Designing a nanobody against a fungal thioredoxin

The target is thioredoxin from Pezizomycotina: MASSGVHNLQAHNSKADFDSARAETGTLMVVDFFATWCGPCKAIAPQVVKMSSTYPSARFYKIDVDEVPEVAQELSIRAMPTFVLFKDGQEVATVVGANPTALEAAIKQHV

The starting nanobody, numbered sequentially along its chain, is: EVQLVESGGGLVQAGGSLRLSCVASGITSFSDTVAWYRQPPGNERDWVATILRTLTFYADSVKGRFTVSRDNAKNTLYLQMNSLEPEDTATYYCWDKKRDIWGQGTLVTVSS

In silico complex, binder last:
Amino acid sequence: MASSGVHNLQAHNSKADFDSARAETGTLMVVDFFATWCGPCKAIAPQVVKMSSTYPSARFYKIDVDEVPEVAQELSIRAMPTFVLFKDGQEVATVVGANPTALEAAIKQHV
Amino acid sequence: EVQLVESGGGLVQAGGSLRLSCVASGITSFSDTVAWYRQPPGNERDWVATILRTLTFYADSVKGRFTVSRDNAKNTLYLQMNSLEPEDTATYYCWDKKRDIWGQGTLVTVSS
């Protein structure tokens, strides 16, 4: 099984794959920006996986900022973790930090 | 042969400041991701701050007090440490992620 609902964009040309995923219309895209040196990123990950099951109409992705630094720079990611939500190619919300309550609220609002 | 050498550590009073340097030799530039870690006496090595290209990230315990930067022309990574507390006492190491190499460390002691 390739994913439990959270798609990892580091396995191939991740900037091109991110741009393609962002361009898809009609559904909410939730992007988890993380790093392997980030303890809070690891701590929240199981809850993000659970949210991907709770909101199956939303598309969940994760990006290791060290593997796709261009995307992190483009979006000015300044804290870890950061979640950026897109709909129809547009950023609709950003949740900074390991705050699952705030993340779920943002997902509910835009799904 | 690639080497990282930290310097600038020493004894400082609480509330004081120090600037640490990490000089790289044997390479033309640091990797995109470079970081500072610290190891308090008798404890594990803890993450302090990271530079990823132009982005900077900090552990909560140092946010607002420490600033990481680099000077690519000098192949040097810096850690400016302000408002030092006794809990900041540690050996400080720089790390180049892609090469997975560490410096030998510089000791910072903060007295109350």

All structures and binding effects here are computed predictions and may be mistaken.

Problem: The binder's Thr33, in CDR1, rests against the target's Asp66 and hydrogen bonds to it. What does Thr33Trp do?

Solution: By the model, this candidate is far less likely to bind, and it has no reliable pose. Tryptophan probably crowds the site while giving up a hydroxyl suited to aspartate.

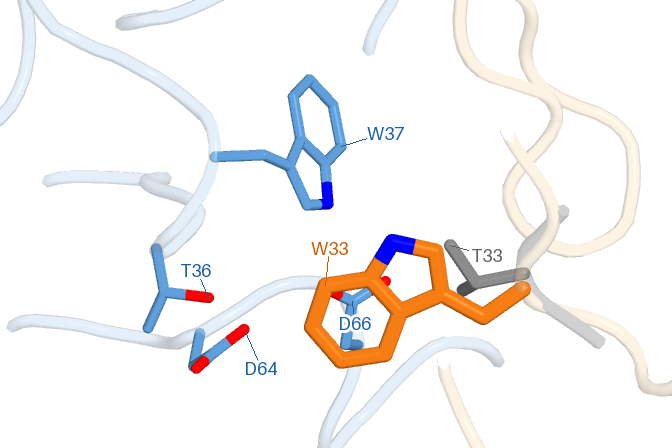
Thr33Trp laid onto the earlier pose near the target's Trp37 and Asp66, with the old side chain gray, the new one orange and target residues blue. These views use one predicted model apiece and draw its polar contacts as dashes; only those that persist from model to model count as bonds in the text.

Problem: In CDR3, the binder's Trp95 lies against the target's Trp37. How does Trp95Leu fare?

Solution: Predicted binding becomes much less likely, with no dependable placement. Leucine is still hydrophobic, but it may be too small to replace a broad aromatic surface.

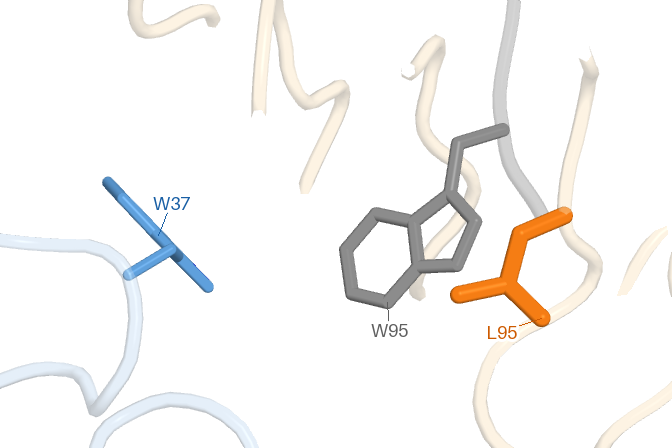
Trp95Leu beside the target's Trp37.

Problem: In the binder's CDR2, Thr50 touches the target's Trp37, Arg53 meets Pro69, and both Arg53 and Thr54 hydrogen bond to Gln73. Binder Phe57 covers the target's Trp37 and Ile77 through Met80. What comes of combining Thr50Leu, Arg53Tyr, Thr54Asn and Phe57Tyr?

Solution: The model finds binding far less likely and cannot settle on a complex. Added bulk or disturbed hydrogen bonds could be responsible, but no single mutation can be blamed.

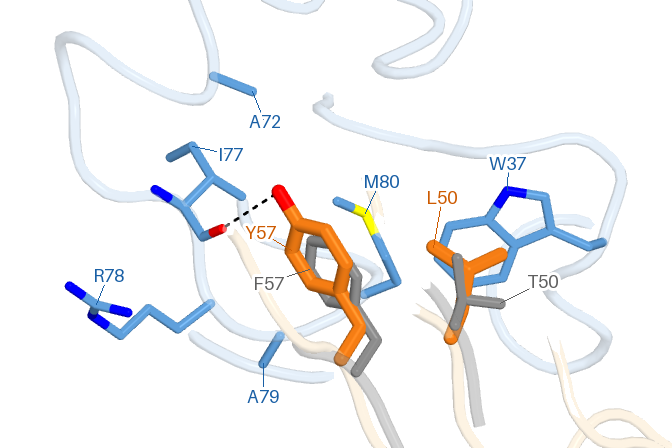
Phe57Tyr and Thr50Leu with the target's Trp37, Ala72 and Ile77 through Met80.

Problem: The binder's Leu55 sits against the target's Ala72 and Gln73, Thr56 grazes Arg78, and Phe57 and Trp95 share Trp37. What about Leu55Val, Thr56Asp, Phe57Val and Trp95Leu together?

Solution: This candidate is much less likely to bind, by the model, and its position is uncertain. Trp95Leu did the same alone, so it could account for the result without the others.

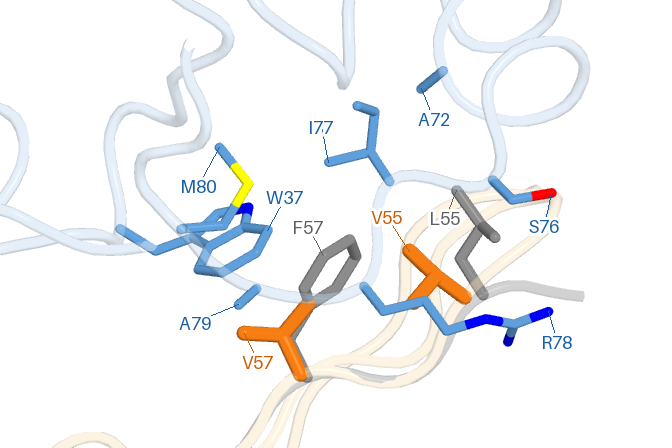
Phe57Val and Leu55Val laid onto the earlier pose, near the target's Trp37, Ala72 and Ser76 through Met80.

Problem: The next candidate carries Thr33Ser, Arg53Lys, Thr56Ser and Phe57Ser. The original residues reach the target's Asp66, Gln73, Arg78 and the patch around Met80, respectively. How does it compare?

Solution: Binding is predicted to be far less likely, and no convincing pose emerges. Replacing the large Phe57 ring with a small polar group is a plausible cause, though untested by itself.

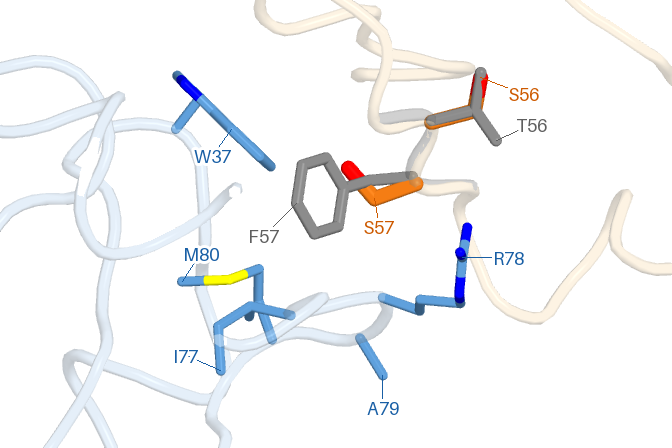
Phe57Ser and Thr56Ser laid onto the earlier pose, near the target's Trp37 and Ile77 through Met80.

Problem: The binder's Thr50 is a small neighbor of the target's Trp37. What happens with Thr50Phe?

Solution: The model makes binding much less likely and offers no trustworthy arrangement. Aromatic rings often pair well, but there may be no room for another here.

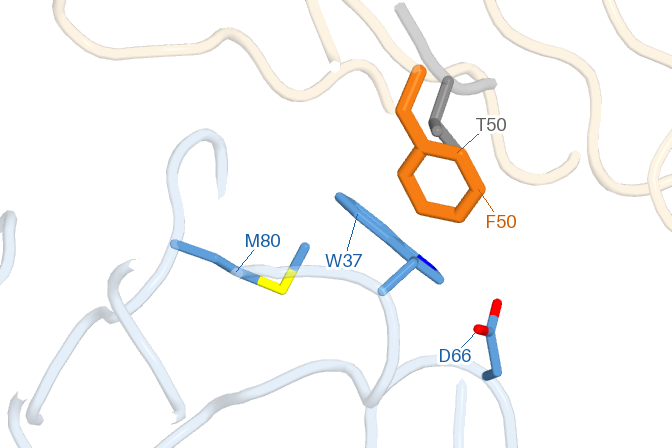
Thr50Phe with the target's Trp37, Asp66 and Met80.

Problem: The binder's Thr50 and Phe57 both contact the target's Trp37, while Arg53 and Thr54 hold Gln73. What is the effect of Thr50Ala, Arg53Trp, Thr54Pro and Phe57Thr?

Solution: The candidate is far less likely to bind in the model, with no clear docking position. Smaller side chains may leave Trp37 poorly covered, and proline could bend the loop, but these effects cannot be separated.

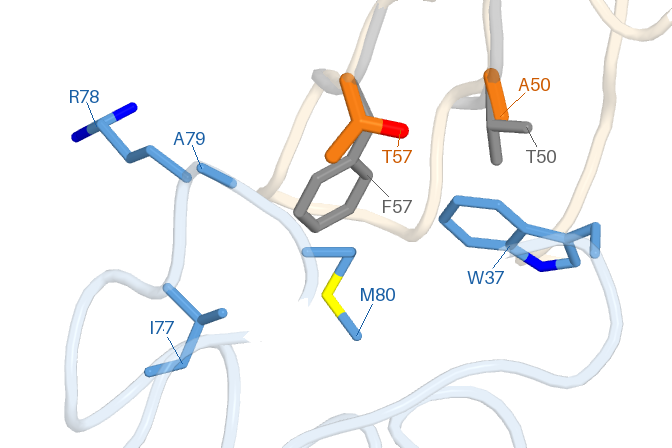
Phe57Thr and Thr50Ala laid onto the earlier pose, near the target's Trp37 and Ile77 through Met80.

Problem: The binder's Arg53 leans on the target's Pro69 and Gln73, hydrogen bonding to the latter. What does Arg53Pro do alone?

Solution: It is more likely to bind, by the model, and becomes the best design so far. Pro53 has no lasting contact with the target, but the pose shifts. In the binder's framework, Tyr37 now hydrogen bonds to the backbone of the target's Trp37, and Trp47 reaches the target's Cys38 and Met80. Binder Leu52 loses its packing on Val65 and Pro69, and Leu55 leaves Ala72. The benefit probably comes from this new seating.

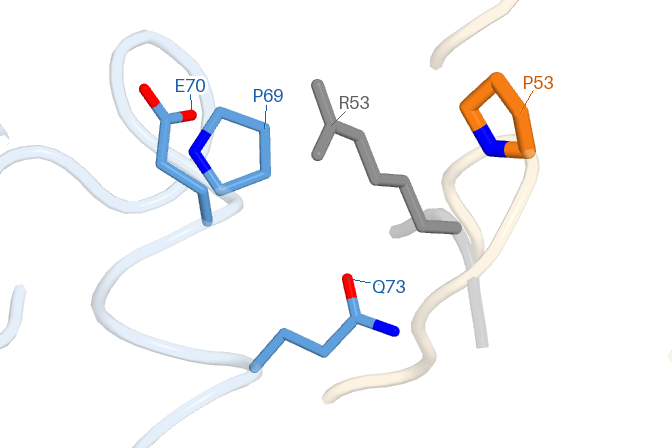
Arg53Pro near the target's Pro69, Glu70 and Gln73.

Problem: With Pro53 in place, the binder's Thr50 still adjoins the target's Trp37. How does Thr50Ile fare?

Solution: Predicted binding is much less likely, and the pose becomes unreliable. Isoleucine keeps threonine's branching but is larger and lacks its hydroxyl. Every replacement tried here, alone or in combination, has fared badly, suggesting that threonine's size and polarity suit the spot.

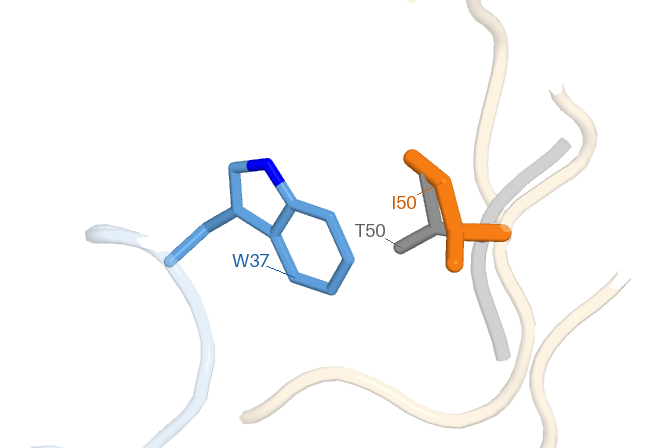
Thr50Ile beside the target's Trp37.

Problem: The binder's Thr56 only brushes the target's Ile77 and Arg78. What follows from Thr56Ser?

Solution: The model rates it more likely to bind, so Ser56 joins Pro53 in the best design so far. Serine brushes the same residues, and the contacts do not explain the gain.

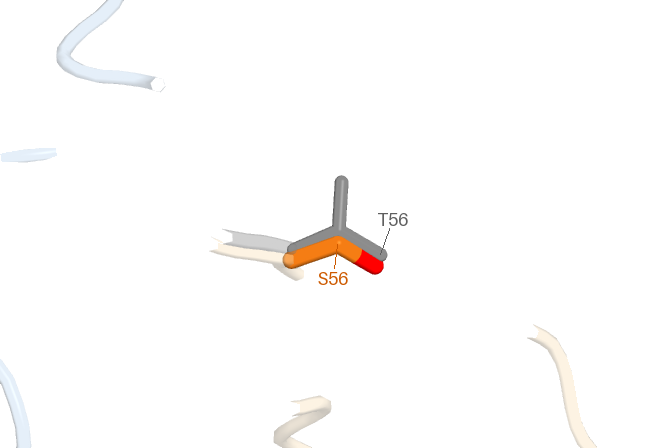
Thr56Ser, with no target residue near enough to be drawn.

Problem: In CDR3, the binder's Lys97 forms a salt bridge with the target's Asp66. What does Lys97Ala do?

Solution: This candidate is less likely to bind, by the model, and is set aside. Alanine makes no consistent contact, and binder Thr33 also stops packing against Asp66. The positive charge probably helps anchor this acidic spot.

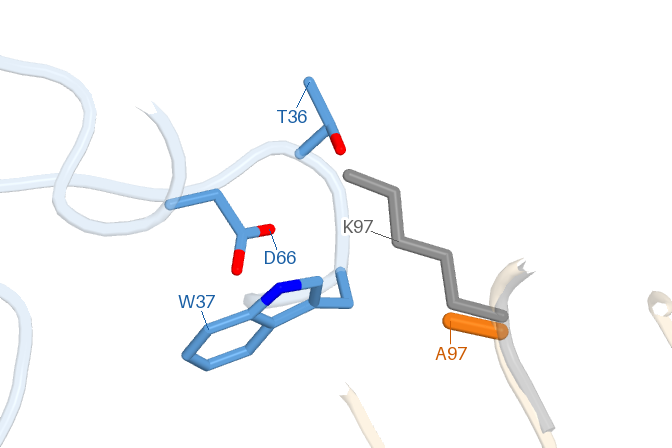
Lys97Ala with the target's Thr36, Trp37 and Asp66.

Problem: The binder's Phe57 now nestles among the target's Trp37, Val65, Ala72, Ile77, Arg78 and Met80. How does Phe57Leu compare?

Solution: Binding is predicted to be about as likely as before, and the mutation is not kept. Leucine retains these contacts except Ala72. Binder Leu55 moves from Pro69 and Gln73 to Ala72, while Leu52 picks up Val65. This mostly hydrophobic site seems to need a sizeable nonpolar group, which need not be aromatic.

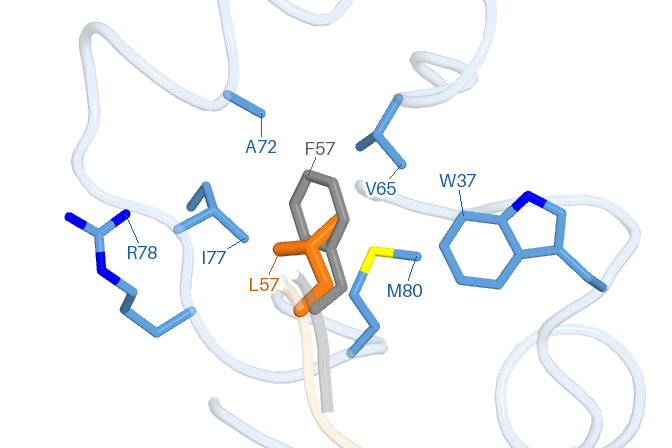
Phe57Leu among the target's Trp37, Val65, Ala72, Ile77, Arg78 and Met80.

Problem: The binder's Pro53 has no persistent partner on the target. With Ser56 present, what does Pro53Arg do?

Solution: By the model, binding is far less likely, so proline stays. Arginine regains the target's Pro69 and its hydrogen bond to Gln73. Binder Thr54 also bonds to Gln73, and Leu52 returns to Val65 and Pro69. However, binder Thr33 and Tyr37 lose their hold on the target's Trp37, and binder Trp47 leaves Cys38. The contacts around Trp37 appear to be worth more than those recovered.

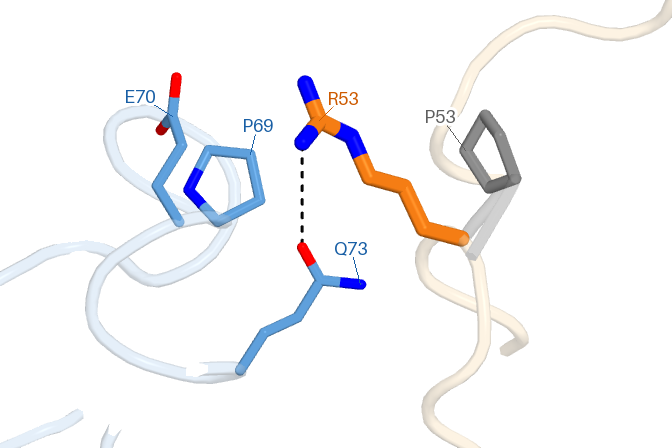
Pro53Arg near the target's Pro69, Glu70 and Gln73.

Problem: The binder's Leu52 lightly touches the target's Trp37, Val65, Asp66 and Pro69. What is the result of Leu52Phe?

Solution: The candidate is much less likely to bind, according to the model, and cannot be placed with confidence. Light contact need not mean spare room, and the rigid ring may not fit.

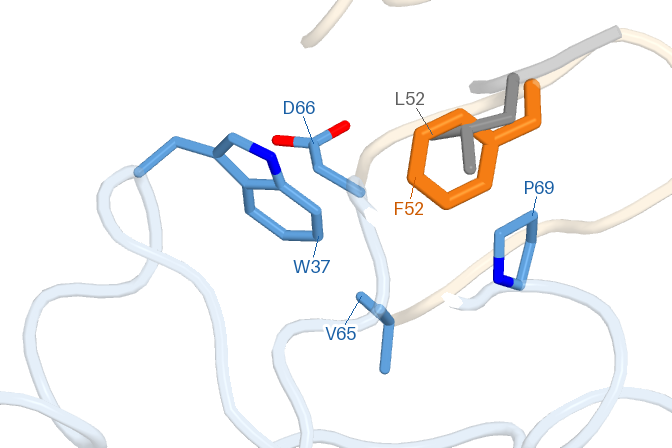
Leu52Phe with the target's Trp37, Val65, Asp66 and Pro69.

Problem: The binder's Ser56 skims the target's Ile77 and Arg78. What about Ser56Gln?

Solution: The predicted chance of binding is essentially unchanged, and serine remains. Glutamine is just as loosely engaged, suggesting that this side chain contributes little directly.

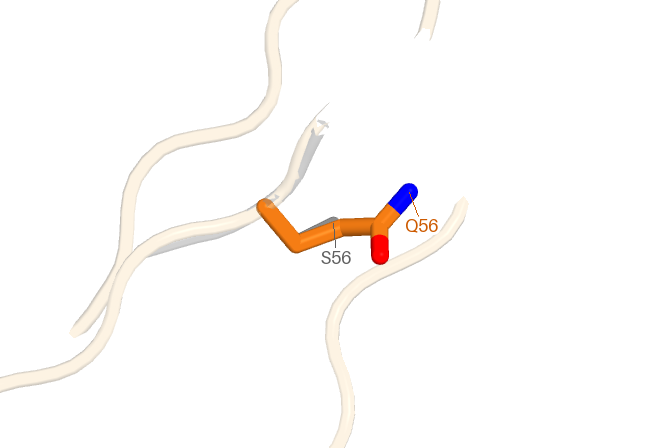
Ser56Gln, with no target residue close enough to show.

Problem: The binder's Leu52 grazes the target around Asp66, Pro53 has no regular contact, and Phe57 fills the site between Trp37 and Met80. The backbone of binder Tyr58 hydrogen bonds to the backbone of the target's Arg78 and Met80. What do Leu52Val, Pro53Arg, Phe57Leu and Tyr58Val do together?

Solution: This candidate is more likely to bind, by the model, and all four mutations are kept. Val52 packs against the target's Asp66 and Pro69, and Leu57 keeps the ring's contacts apart from Ala72. Val58 preserves the backbone bonds and adds contact with Ala79. Binder Thr54 bonds to Gln73, while binder Asp60 gains a backbone bond to Met80 and touches Val96.

Arg53 now makes no sustained contact, and the framework keeps its hold around the target's Trp37. Alone, Pro53Arg was strongly unfavorable and Phe57Leu neutral, so the gain probably involves one or both valines, or the combination as a whole.

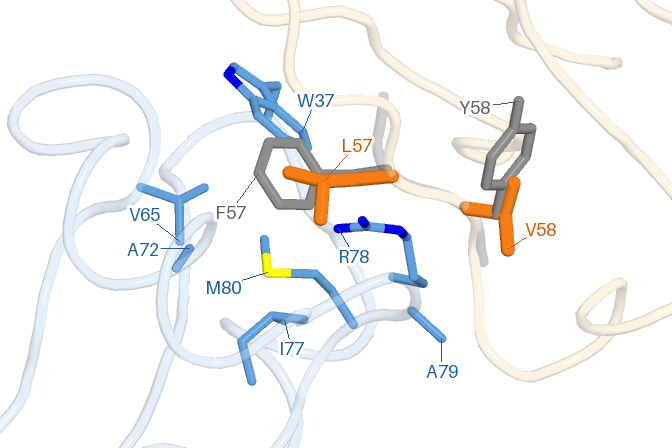
Phe57Leu and Tyr58Val with the target's Trp37, Val65, Ala72 and Ile77 through Met80.

This last candidate is the best overall, with a confidently modelled interface, and is predicted to be far more likely to bind than the start. It differs from the start by Leu52Val, Thr56Ser, Phe57Leu and Tyr58Val.

Its sequence is: EVQLVESGGGLVQAGGSLRLSCVASGITSFSDTVAWYRQPPGNERDWVATIVRTLSLVADSVKGRFTVSRDNAKNTLYLQMNSLEPEDTATYYCWDKKRDIWGQGTLVTVSS

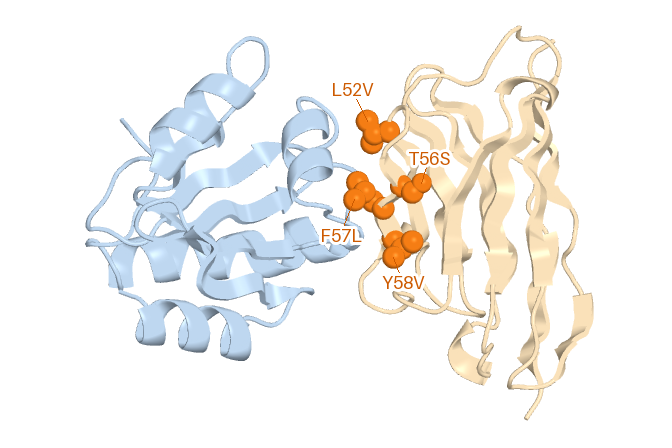
The final complex, with the target pale blue, the binder pale orange and the side chains that differ from the start as orange spheres.

The predictions favor a binder that surrounds the target's Trp37, using aromatic Trp47 and Trp95, small Thr33 and Thr50, and a hydrogen bond from binder Tyr37. The target's Asp66 is well served by the hydroxyl of Thr33 and the positive charge of Lys97. Binder position 57 suits leucine or phenylalanine, and the backbones of binder residues 58 and 60 pair with the target's at Arg78 and Met80. Near the target's Pro69 and Gln73, the favored design uses compact Val52, hydrogen-bonding Thr54 and hydrophobic Leu55. Binder position 56 accepts serine or glutamine, while the choice at 53 seems to depend on its neighbors.

The predictions argue against extra bulk at binder positions 33, 50 and 52, against shrinking Trp95 and against removing the charge of Lys97. Small or polar replacements at 57 are also suspect, though they appear only in combinations. Added contacts at the target's Gln73 look like a poor trade when they cost the grip around its Trp37.